# Fitting a nanobody to the sheet edge of a DUF4440 protein

The chemical problem at this site is to cover exposed nonpolar side chains while satisfying the polar groups scattered among them. The target, a DUF4440 domain-containing protein from Gammaproteobacteria, offers isoleucines, prolines and aromatic rings interleaved with carboxylates, a histidine and available strand backbone. Structures and outcomes here are all computed, with each effect inferred by comparing modelled interfaces, and nothing is measured.

Target sequence: MDILIEQEVALHQPDVRHNKQEVARLVHPSFREVGKSGRSFDFDTIMEMMAEEKTSLGHIHSQDFEIIPLEPSTHLLLYRTAWIDKLGTKAHFTKRSSIWSFNGENWQLKYHQGTPCEEFELVT

Starting nanobody: QVQLQESGGGLVQAGGSLRLSCAVSGITFPPALWYWYRQAPGKQRELVAIITVYGEALYADSAKGRFTISRDNTKNTVYLQMDNLKPEDTAVYYCNAYVRRRSYWGQGTQVTVSS

Computed backbone of the complex, before any changes:
């Protein structure tokens, strides 16, 4: 599994999201995200939001990863997600894009955006 | 079909040199990007160097000035020349190539630098 995919999936995990040190290692200080509503979020905002997240009884499923090198140190990651609740119900089908940038030591997430999409078949 | 095979690892004393090779098979066109990664025991895998199809190279801070990545598209092979090796360079070194939309990894080659 590609390291950018591993790091992207790590940022979906509650134990990582609640760990400010891990989020700061994986996310670039200039990070920007655009949410479903069109609202923009920056590094400080997502750090506060992740630290205060309530425990969820479901998880994010992700698949169909594509890595598109934009430059040697900058890669676009494309994939699709769905939320799976405790009962196995699928919701919130989303196409996602992320930009990862190498800072000389680590790859860090610099941009993320998700766009709602039609239901797709999950690969398990 | 696409397979990567690393070679050239081994035991070397501090201050010494090694040259790693990685050959790719099962491809029609040269990989757009080739990477060298390494993983020391108990550590996360880290990038060492990147080379483009055009020969442009980028290095991690820990490798700058000591390591040189190069490629030979006629042999579908990428190289990592490692000079002035230090004990902290001890790791399994992985070759990684991005071909079309997929990332492929070799099985790794061990590099051990004794003090």
């Amino acid at each position: 599994m590609d390291i950018l995919i591993e790091q992207e999936v790590a940022l979906h995990q509650p134990d990582v999201r609640h760990n400010k040190q891990e989020v700061a290692r994986l996310v670039h200080p200039s990070f920007r995200e655009v949410g479903k509503s069109g609202r923009s979020f920056d590094f400080d905002t997502i750090m506060e939001m992740m630290a205060e997240e309530k425990t969820s009884l479901g998880h994010i499923h992700s698949q169909d990863f594509e890595i598109i090198p934009l430059e040697p140190s900058t890669h676009l990651l494309l994939y699709r997600t769905a939320w799976i609740d405790k009962l196995g119900t699928k919701a919130h089908f989303t196409k996602r894009s992320s930009i990862w940038s190498f800072n000389g030591e680590n790859w860090q997430l610099k941009y993320h955006q998700g766009t709602p999409c039609e239901e797709f078949e999950l690969v398990t | 079909q696409v397979q990567l095979q690393e070679s050239g690892g081994g035991l070397v004393q501090a201050g010494g040199s090694l040259r790693l090779s990685c050959a790719v098979s099962g491809i029609t066109f040269p990989p757009a990007l080739w990477y060298w990664y390494r993983q020391a025991p108990g550590k996360q895998r880290e990038l060492v160097a990147i080379i483009t199809v055009y020969g442009e190279a980028l290095y991690a801070d820990s490798a700058k000035g000591r390591f040189t990545i190069s490629r030979d598209n006629t042999k579908n092979t990428v190289y990592l020349q490692m000079d002035n090796l230090k004990p902290e360079d001890t790791a399994v070194y992985y070759c990684n190539a991005y071909v079309r939309r997929r990332s492929y990894w070799g099985q790794g080659t061990q590099v051990t630098v004794s003090s």

Numbering runs sequentially along each chain, without an antibody scheme.

At the outset, the binder's framework covers target Ile3, Phe102 and Trp107, and its CDR2 lies over target Pro72. From CDR1, Leu33 meets target Pro69 and Tyr35 hydrogen-bonds to target His75. CDR3 reaches the strand running from target Glu66 to Pro69. Each round mutates the baseline, the best design up to that point.

## 1. Y35F and T52I

Together, Y35F and T52I are predicted to destabilize the complex. Phenylalanine lacks the hydroxyl that binder Tyr35 offers to target His75, and isoleucine adds bulk where binder Thr52 rests against target Pro72. Either could matter, but the mutant cannot be placed reliably enough to show new contacts. The baseline stands.

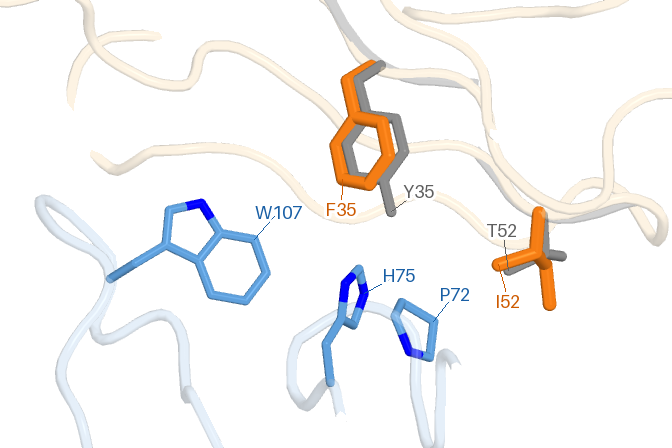
Y35F and T52I near target Pro72, His75 and Trp107, with old side chains gray, new ones orange and target residues blue. The close-ups each come from a single predicted structure, whose polar contacts are dashed; the text counts only contacts that most of the models share.

## 2. L33K and Y59W

The combination of L33K and Y59W is predicted to be severely damaging and is dropped. Binder Leu33 covers target Pro69, while binder Tyr59 only grazes target Phe102. No trustworthy binding mode emerges. A charged amine is plausibly a poor partner for a proline ring, although the larger tryptophan may contribute.

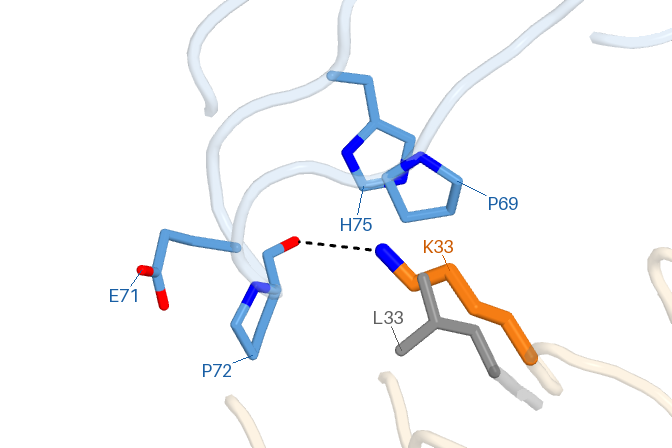
L33K with target Pro69, Glu71, Pro72 and His75.

## 3. I50V and R101Y

I50V with R101Y is predicted to be tolerated, without improving on the baseline. Binder Val50 keeps target Pro72 but no longer reaches Trp107. Binder Tyr101 gives up the arginine's salt bridge to target Glu66 and lies against Ile68 instead. Elsewhere, binder Tyr35 gains a hydrogen bond to the target Pro72 backbone and binder Tyr98 meets target His75, while binder Leu47 and Leu58 lose target Trp107 and Ser73, respectively. Gains and losses appear to cancel.

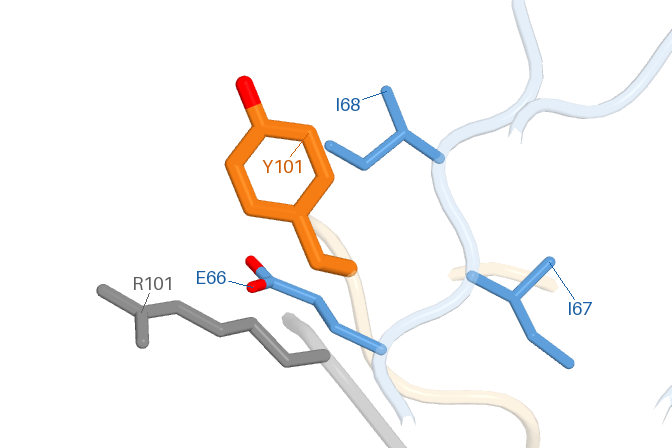
R101Y beside target Glu66, Ile67 and Ile68.

## 4. Y35F, Y98R and S103Y

Introducing Y35F, Y98R and S103Y is predicted to destabilize the complex greatly. The original binder residues all make hydrogen bonds: Tyr35 to target His75, Tyr98 to the target Ile67 backbone, and Ser103 to target Asp2. Arginine also brings charge to where the Tyr98 ring covers target Ile67 and Pro69. With the mutant's placement uncertain, the causes cannot be separated, and the baseline remains.

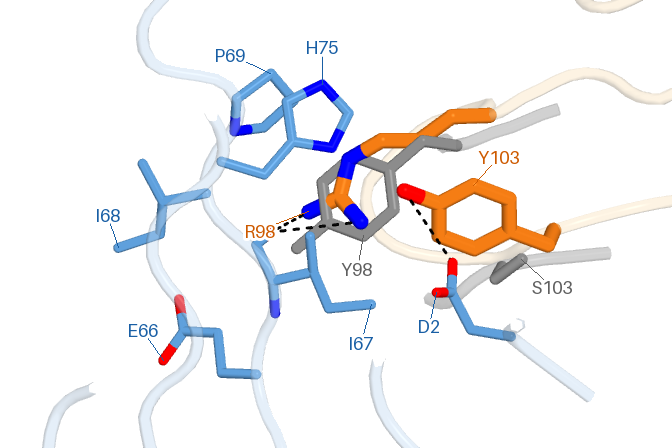
Y98R and S103Y with target Asp2, Glu66, Ile67, Ile68, Pro69 and His75.

## 5. Y35T, I50W and Y98K

Y35T, I50W and Y98K are predicted to be very damaging as a set, and are discarded. There is no dependable model of the new contacts. Threonine is probably too short to reach target His75, tryptophan may crowd the space binder Ile50 fills between target Pro72 and Trp107, and lysine brings charge to target Ile67 and Pro69.

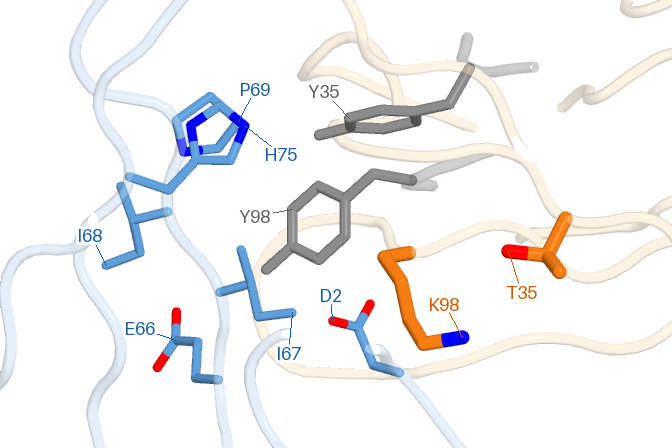
Y98K and Y35T with target Asp2, Glu66, Ile67, Ile68, Pro69 and His75.

## 6. L33R and Y98T

Strong destabilization is predicted for L33R with Y98T, so the baseline holds. Binder Leu33 and Tyr98 both cover target Pro69, and this pair replaces them with a charged side chain and a short polar one. The loss of nonpolar cover is a reasonable explanation, though the prediction settles on no clear arrangement.

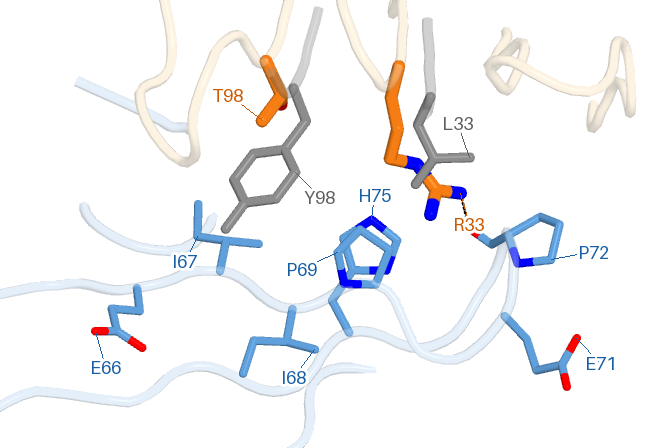
L33R and Y98T with target Glu66, Ile67, Ile68, Pro69, Glu71, Pro72 and His75.

## 7. A32S and R100K

A32S and R100K are predicted to make little difference and are not kept. Neither binder position touches the target consistently, before or after, and both substitutions are chemically mild.

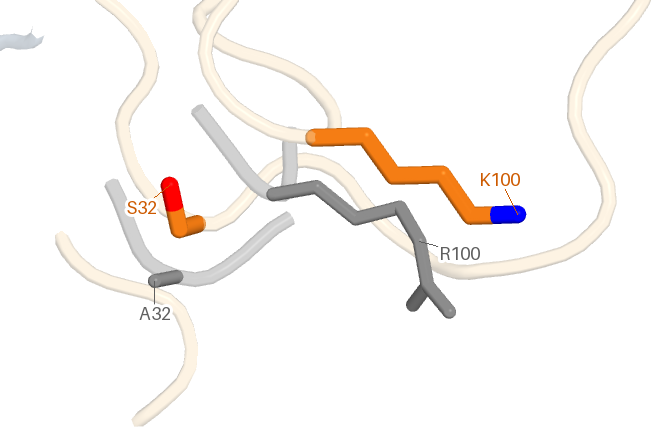
A32S and R100K, with no target residue near enough to draw.

## 8. Y59V and R101N

Pairing Y59V with R101N is predicted to be damaging, leaving the baseline in place. Binder Tyr59 has only a glancing contact with target Phe102, whereas binder Arg101 forms the salt bridge to target Glu66. Tyrosine at 101 is tolerated in round 3, so lost charge may be only part of the story, and asparagine's shorter reach could matter too. The mutant's position is too uncertain to check this.

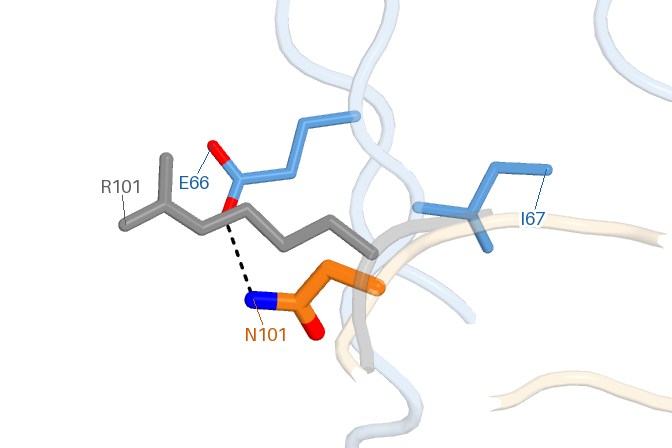
R101N near target Glu66 and Ile67.

## 9. I50V, N96F and Y98F

The trio I50V, N96F and Y98F is predicted to be tolerated but does not replace the baseline. Binder Val50 again keeps only target Pro72. Binder Phe96 brushes target Asp2, which the asparagine did not reach, while binder Ser103 loses its hydrogen bond to that aspartate. Binder Phe98 cannot hydrogen-bond to the target Ile67 backbone, yet covers Ile67, Pro69 and now His75. This suggests that the hydroxyl at 98 is dispensable.

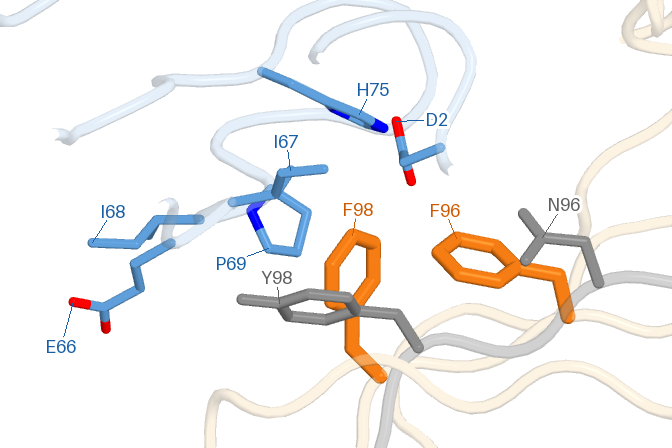
Y98F and N96F with target Asp2, Glu66, Ile67, Ile68, Pro69 and His75.

## 10. L58V and Y98L

L58V and Y98L are predicted to stabilize the complex substantially, and both enter the baseline. Binder Val58 only skims target Pro72, Ser73 and Phe102, where leucine sat firmly against the first two. Binder Leu98 retains target Ile67 and Pro69 but gives up the hydrogen bond to the Ile67 backbone.

That backbone now pairs with the backbone of binder Arg101, which also gains contact with target Ile68, and binder Trp105 settles against target Ile3. The smaller leucine may let CDR3 approach the strand edge more closely, though the contribution of Val58 cannot be separated out.

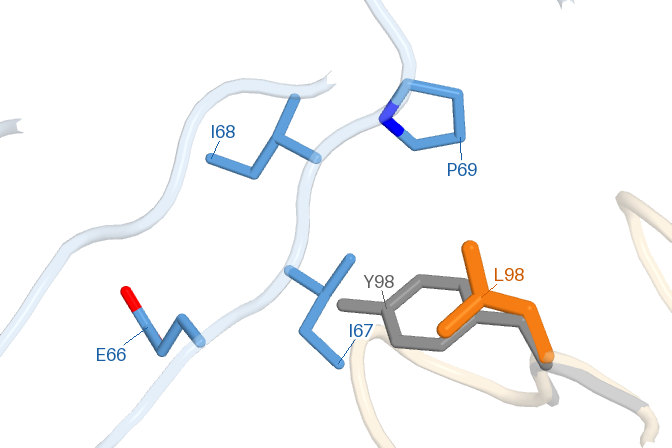
Y98L against target Glu66, Ile67, Ile68 and Pro69.

## 11. T52S and R100N

T52S together with R100N is predicted to be advantageous, and the pair is carried forward. Binder Ser52 touches target Pro72 more lightly than threonine did, while binder Ile50 gains contact with that proline. Removing a methyl group may let CDR2 reseat. Binder position 100 stays away from the target, and binder Glu56 comes near target Glu71, a potentially repulsive pairing, so the contacts explain the gain only partly.

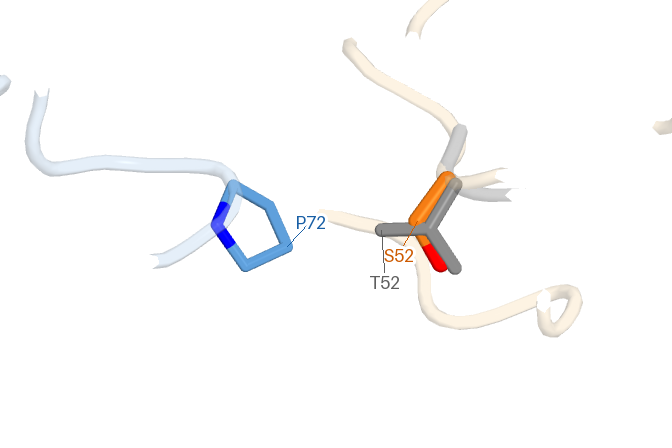
T52S next to target Pro72.

## 12. I50V, L98M and R101L

Combining I50V, L98M and R101L is predicted to be highly destabilizing, and none is retained. The binder shifts on the target. Its Val50 keeps target Pro72 but loses Trp107, and its Met98 still covers target Ile67 and Pro69. Binder Leu101 merely grazes those two residues, losing the Glu66 salt bridge, the Ile68 contact and the backbone pairing with Ile67. Binder Trp105 also lets go of target Ile3 and the Met1 backbone. Since I50V appears in two tolerated designs, the CDR3 mutations are the likelier cause.

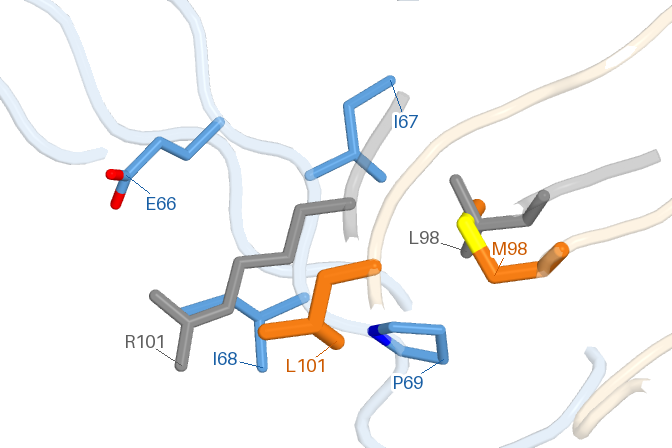
R101L and L98M with target Glu66, Ile67, Ile68 and Pro69.

## 13. L33A and Y35R

Heavy damage is predicted from L33A with Y35R, and the baseline is unchanged. In the baseline, binder Leu33 spans target Pro69 and Pro72, and binder Tyr35 bonds to target His75. Neither replacement holds a lasting contact, perhaps because alanine is too small and arginine too polar for this patch. The binder moves, separating its Gln44 from target Arg25 and its Glu56 from target Pro72.

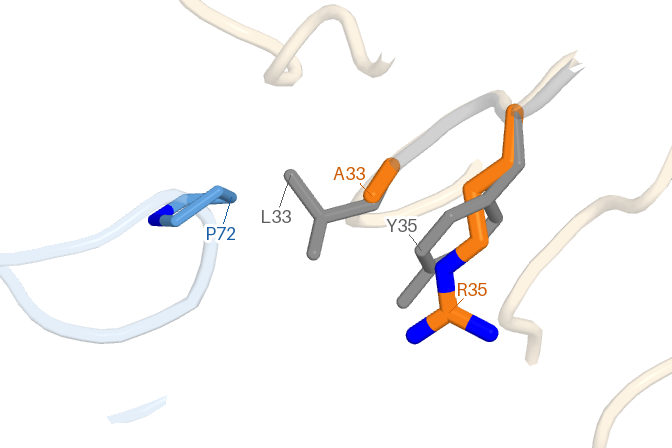
L33A and Y35R near target Pro72, with the old binder superimposed on the new pose.

## 14. L33W, V58Q and R101V

L33W, V58Q and R101V are jointly predicted to destabilize the complex and are set aside. Binder Trp33 adds target Glu71 and His75 to the two prolines, and binder Tyr35 now also leans on His75. Binder Gln58 trades target Ser73 for Pro72, which binder Glu56 loses. Binder Val101 preserves the backbone pairing with target Ile67 and touches Glu66, but forfeits the salt bridge and Ile68. The broader contact at 33 apparently does not offset the other changes.

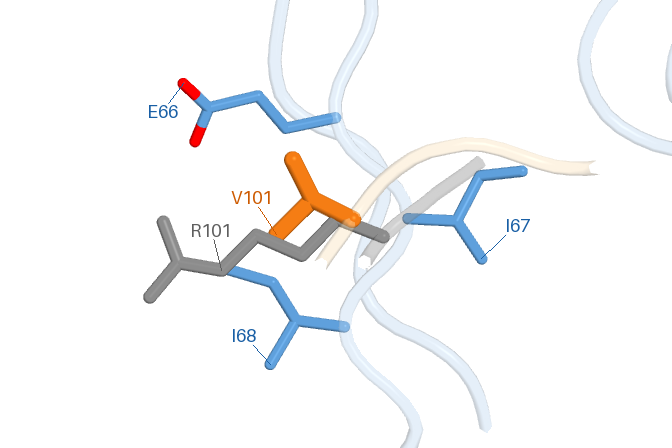
R101V beside target Glu66, Ile67 and Ile68.

## 15. F29S, A32D and Y54E

F29S, A32D and Y54E are predicted to be advantageous, and all three join the baseline. None of these binder positions makes a persistent target contact in either design, so the contacts do not explain the gain. The mutations make CDR1 and CDR2 more polar and acidic, and an indirect effect on loop conformation is possible.

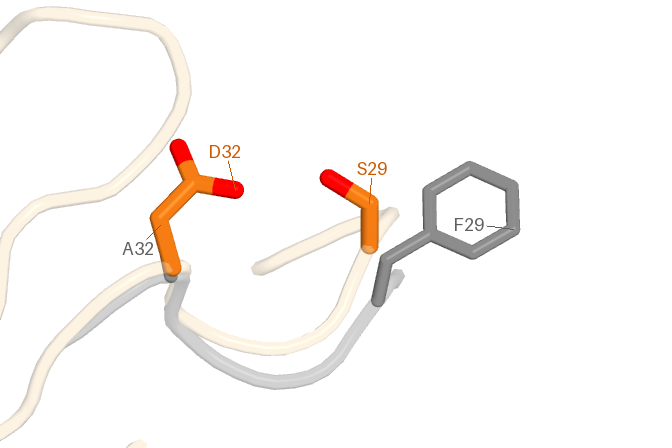
A32D and F29S, with no target residue within drawing range.

## 16. Y35M and S52G

With Y35M and S52G, the prediction is essentially neutral, and the baseline stays. Binder Met35 replaces the hydrogen bond to target His75 with nonpolar contact, and binder Leu33 reaches that histidine too. Binder Gly52 loses serine's light touch on target Pro72. Covering His75 therefore seems able to substitute for hydrogen-bonding to it.

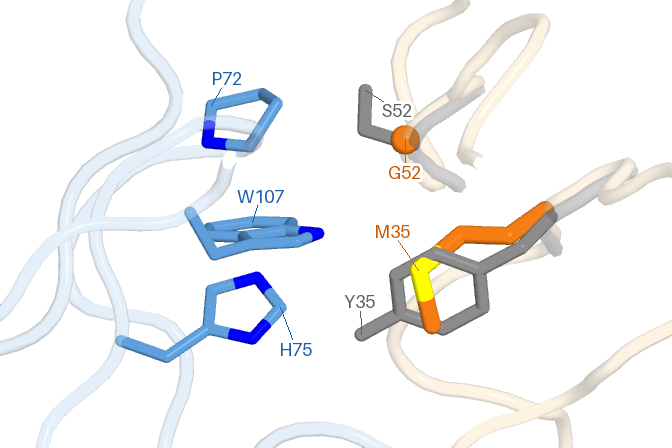
Y35M and S52G near target Pro72, His75 and Trp107.

## What this target wants from a binder

The best design is the one from round 15, carrying F29S, A32D, T52S, Y54E, L58V, Y98L and R100N. Its interface is modelled with confidence and is predicted to be much more stable than the starting one.

Final nanobody: QVQLQESGGGLVQAGGSLRLSCAVSGITSPPDLWYWYRQAPGKQRELVAIISVEGEAVYADSAKGRFTISRDNTKNTVYLQMDNLKPEDTAVYYCNALVNRRSYWGQGTQVTVSS

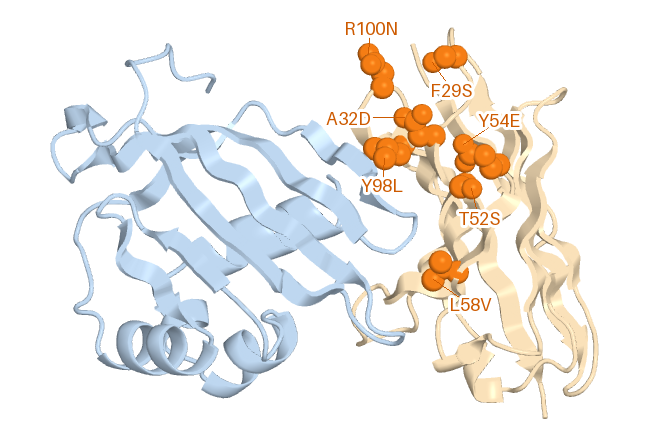
The final complex, with the target pale blue, the binder pale orange and side chains that differ from the start as orange spheres.

The predictions favor nonpolar cover of target Ile67, Pro69 and Pro72, supplied by binder Leu98, Leu33 and Ile50. Beside these, they favor Arg101, which combines a salt bridge to target Glu66, contact with Ile68 and backbone pairing with Ile67. Binder position 35 needs to engage target His75, for which tyrosine or methionine appears adequate, and small residues suit binder positions 52 and 58.

The rest of the modelled interface is largely framework and goes untested. Binder Tyr37, Arg45 and Trp105 surround target Ile3, while binder Leu47 and Ala60 cover target Phe102, with Leu47 also reaching Trp107. Hydrogen bonds link binder Tyr37, Gln44, Asp61, Ser103 and Trp105 to target Trp107, Arg25, Gly104, Asp2 and Met1, respectively.

The predictions disfavor designs with positive charge at binder positions 33, 35 or 98, very short side chains there, added bulk at 50 or 52, or asparagine, leucine or valine at 101. Because every round changes several residues at once, these preferences remain inferences from combinations.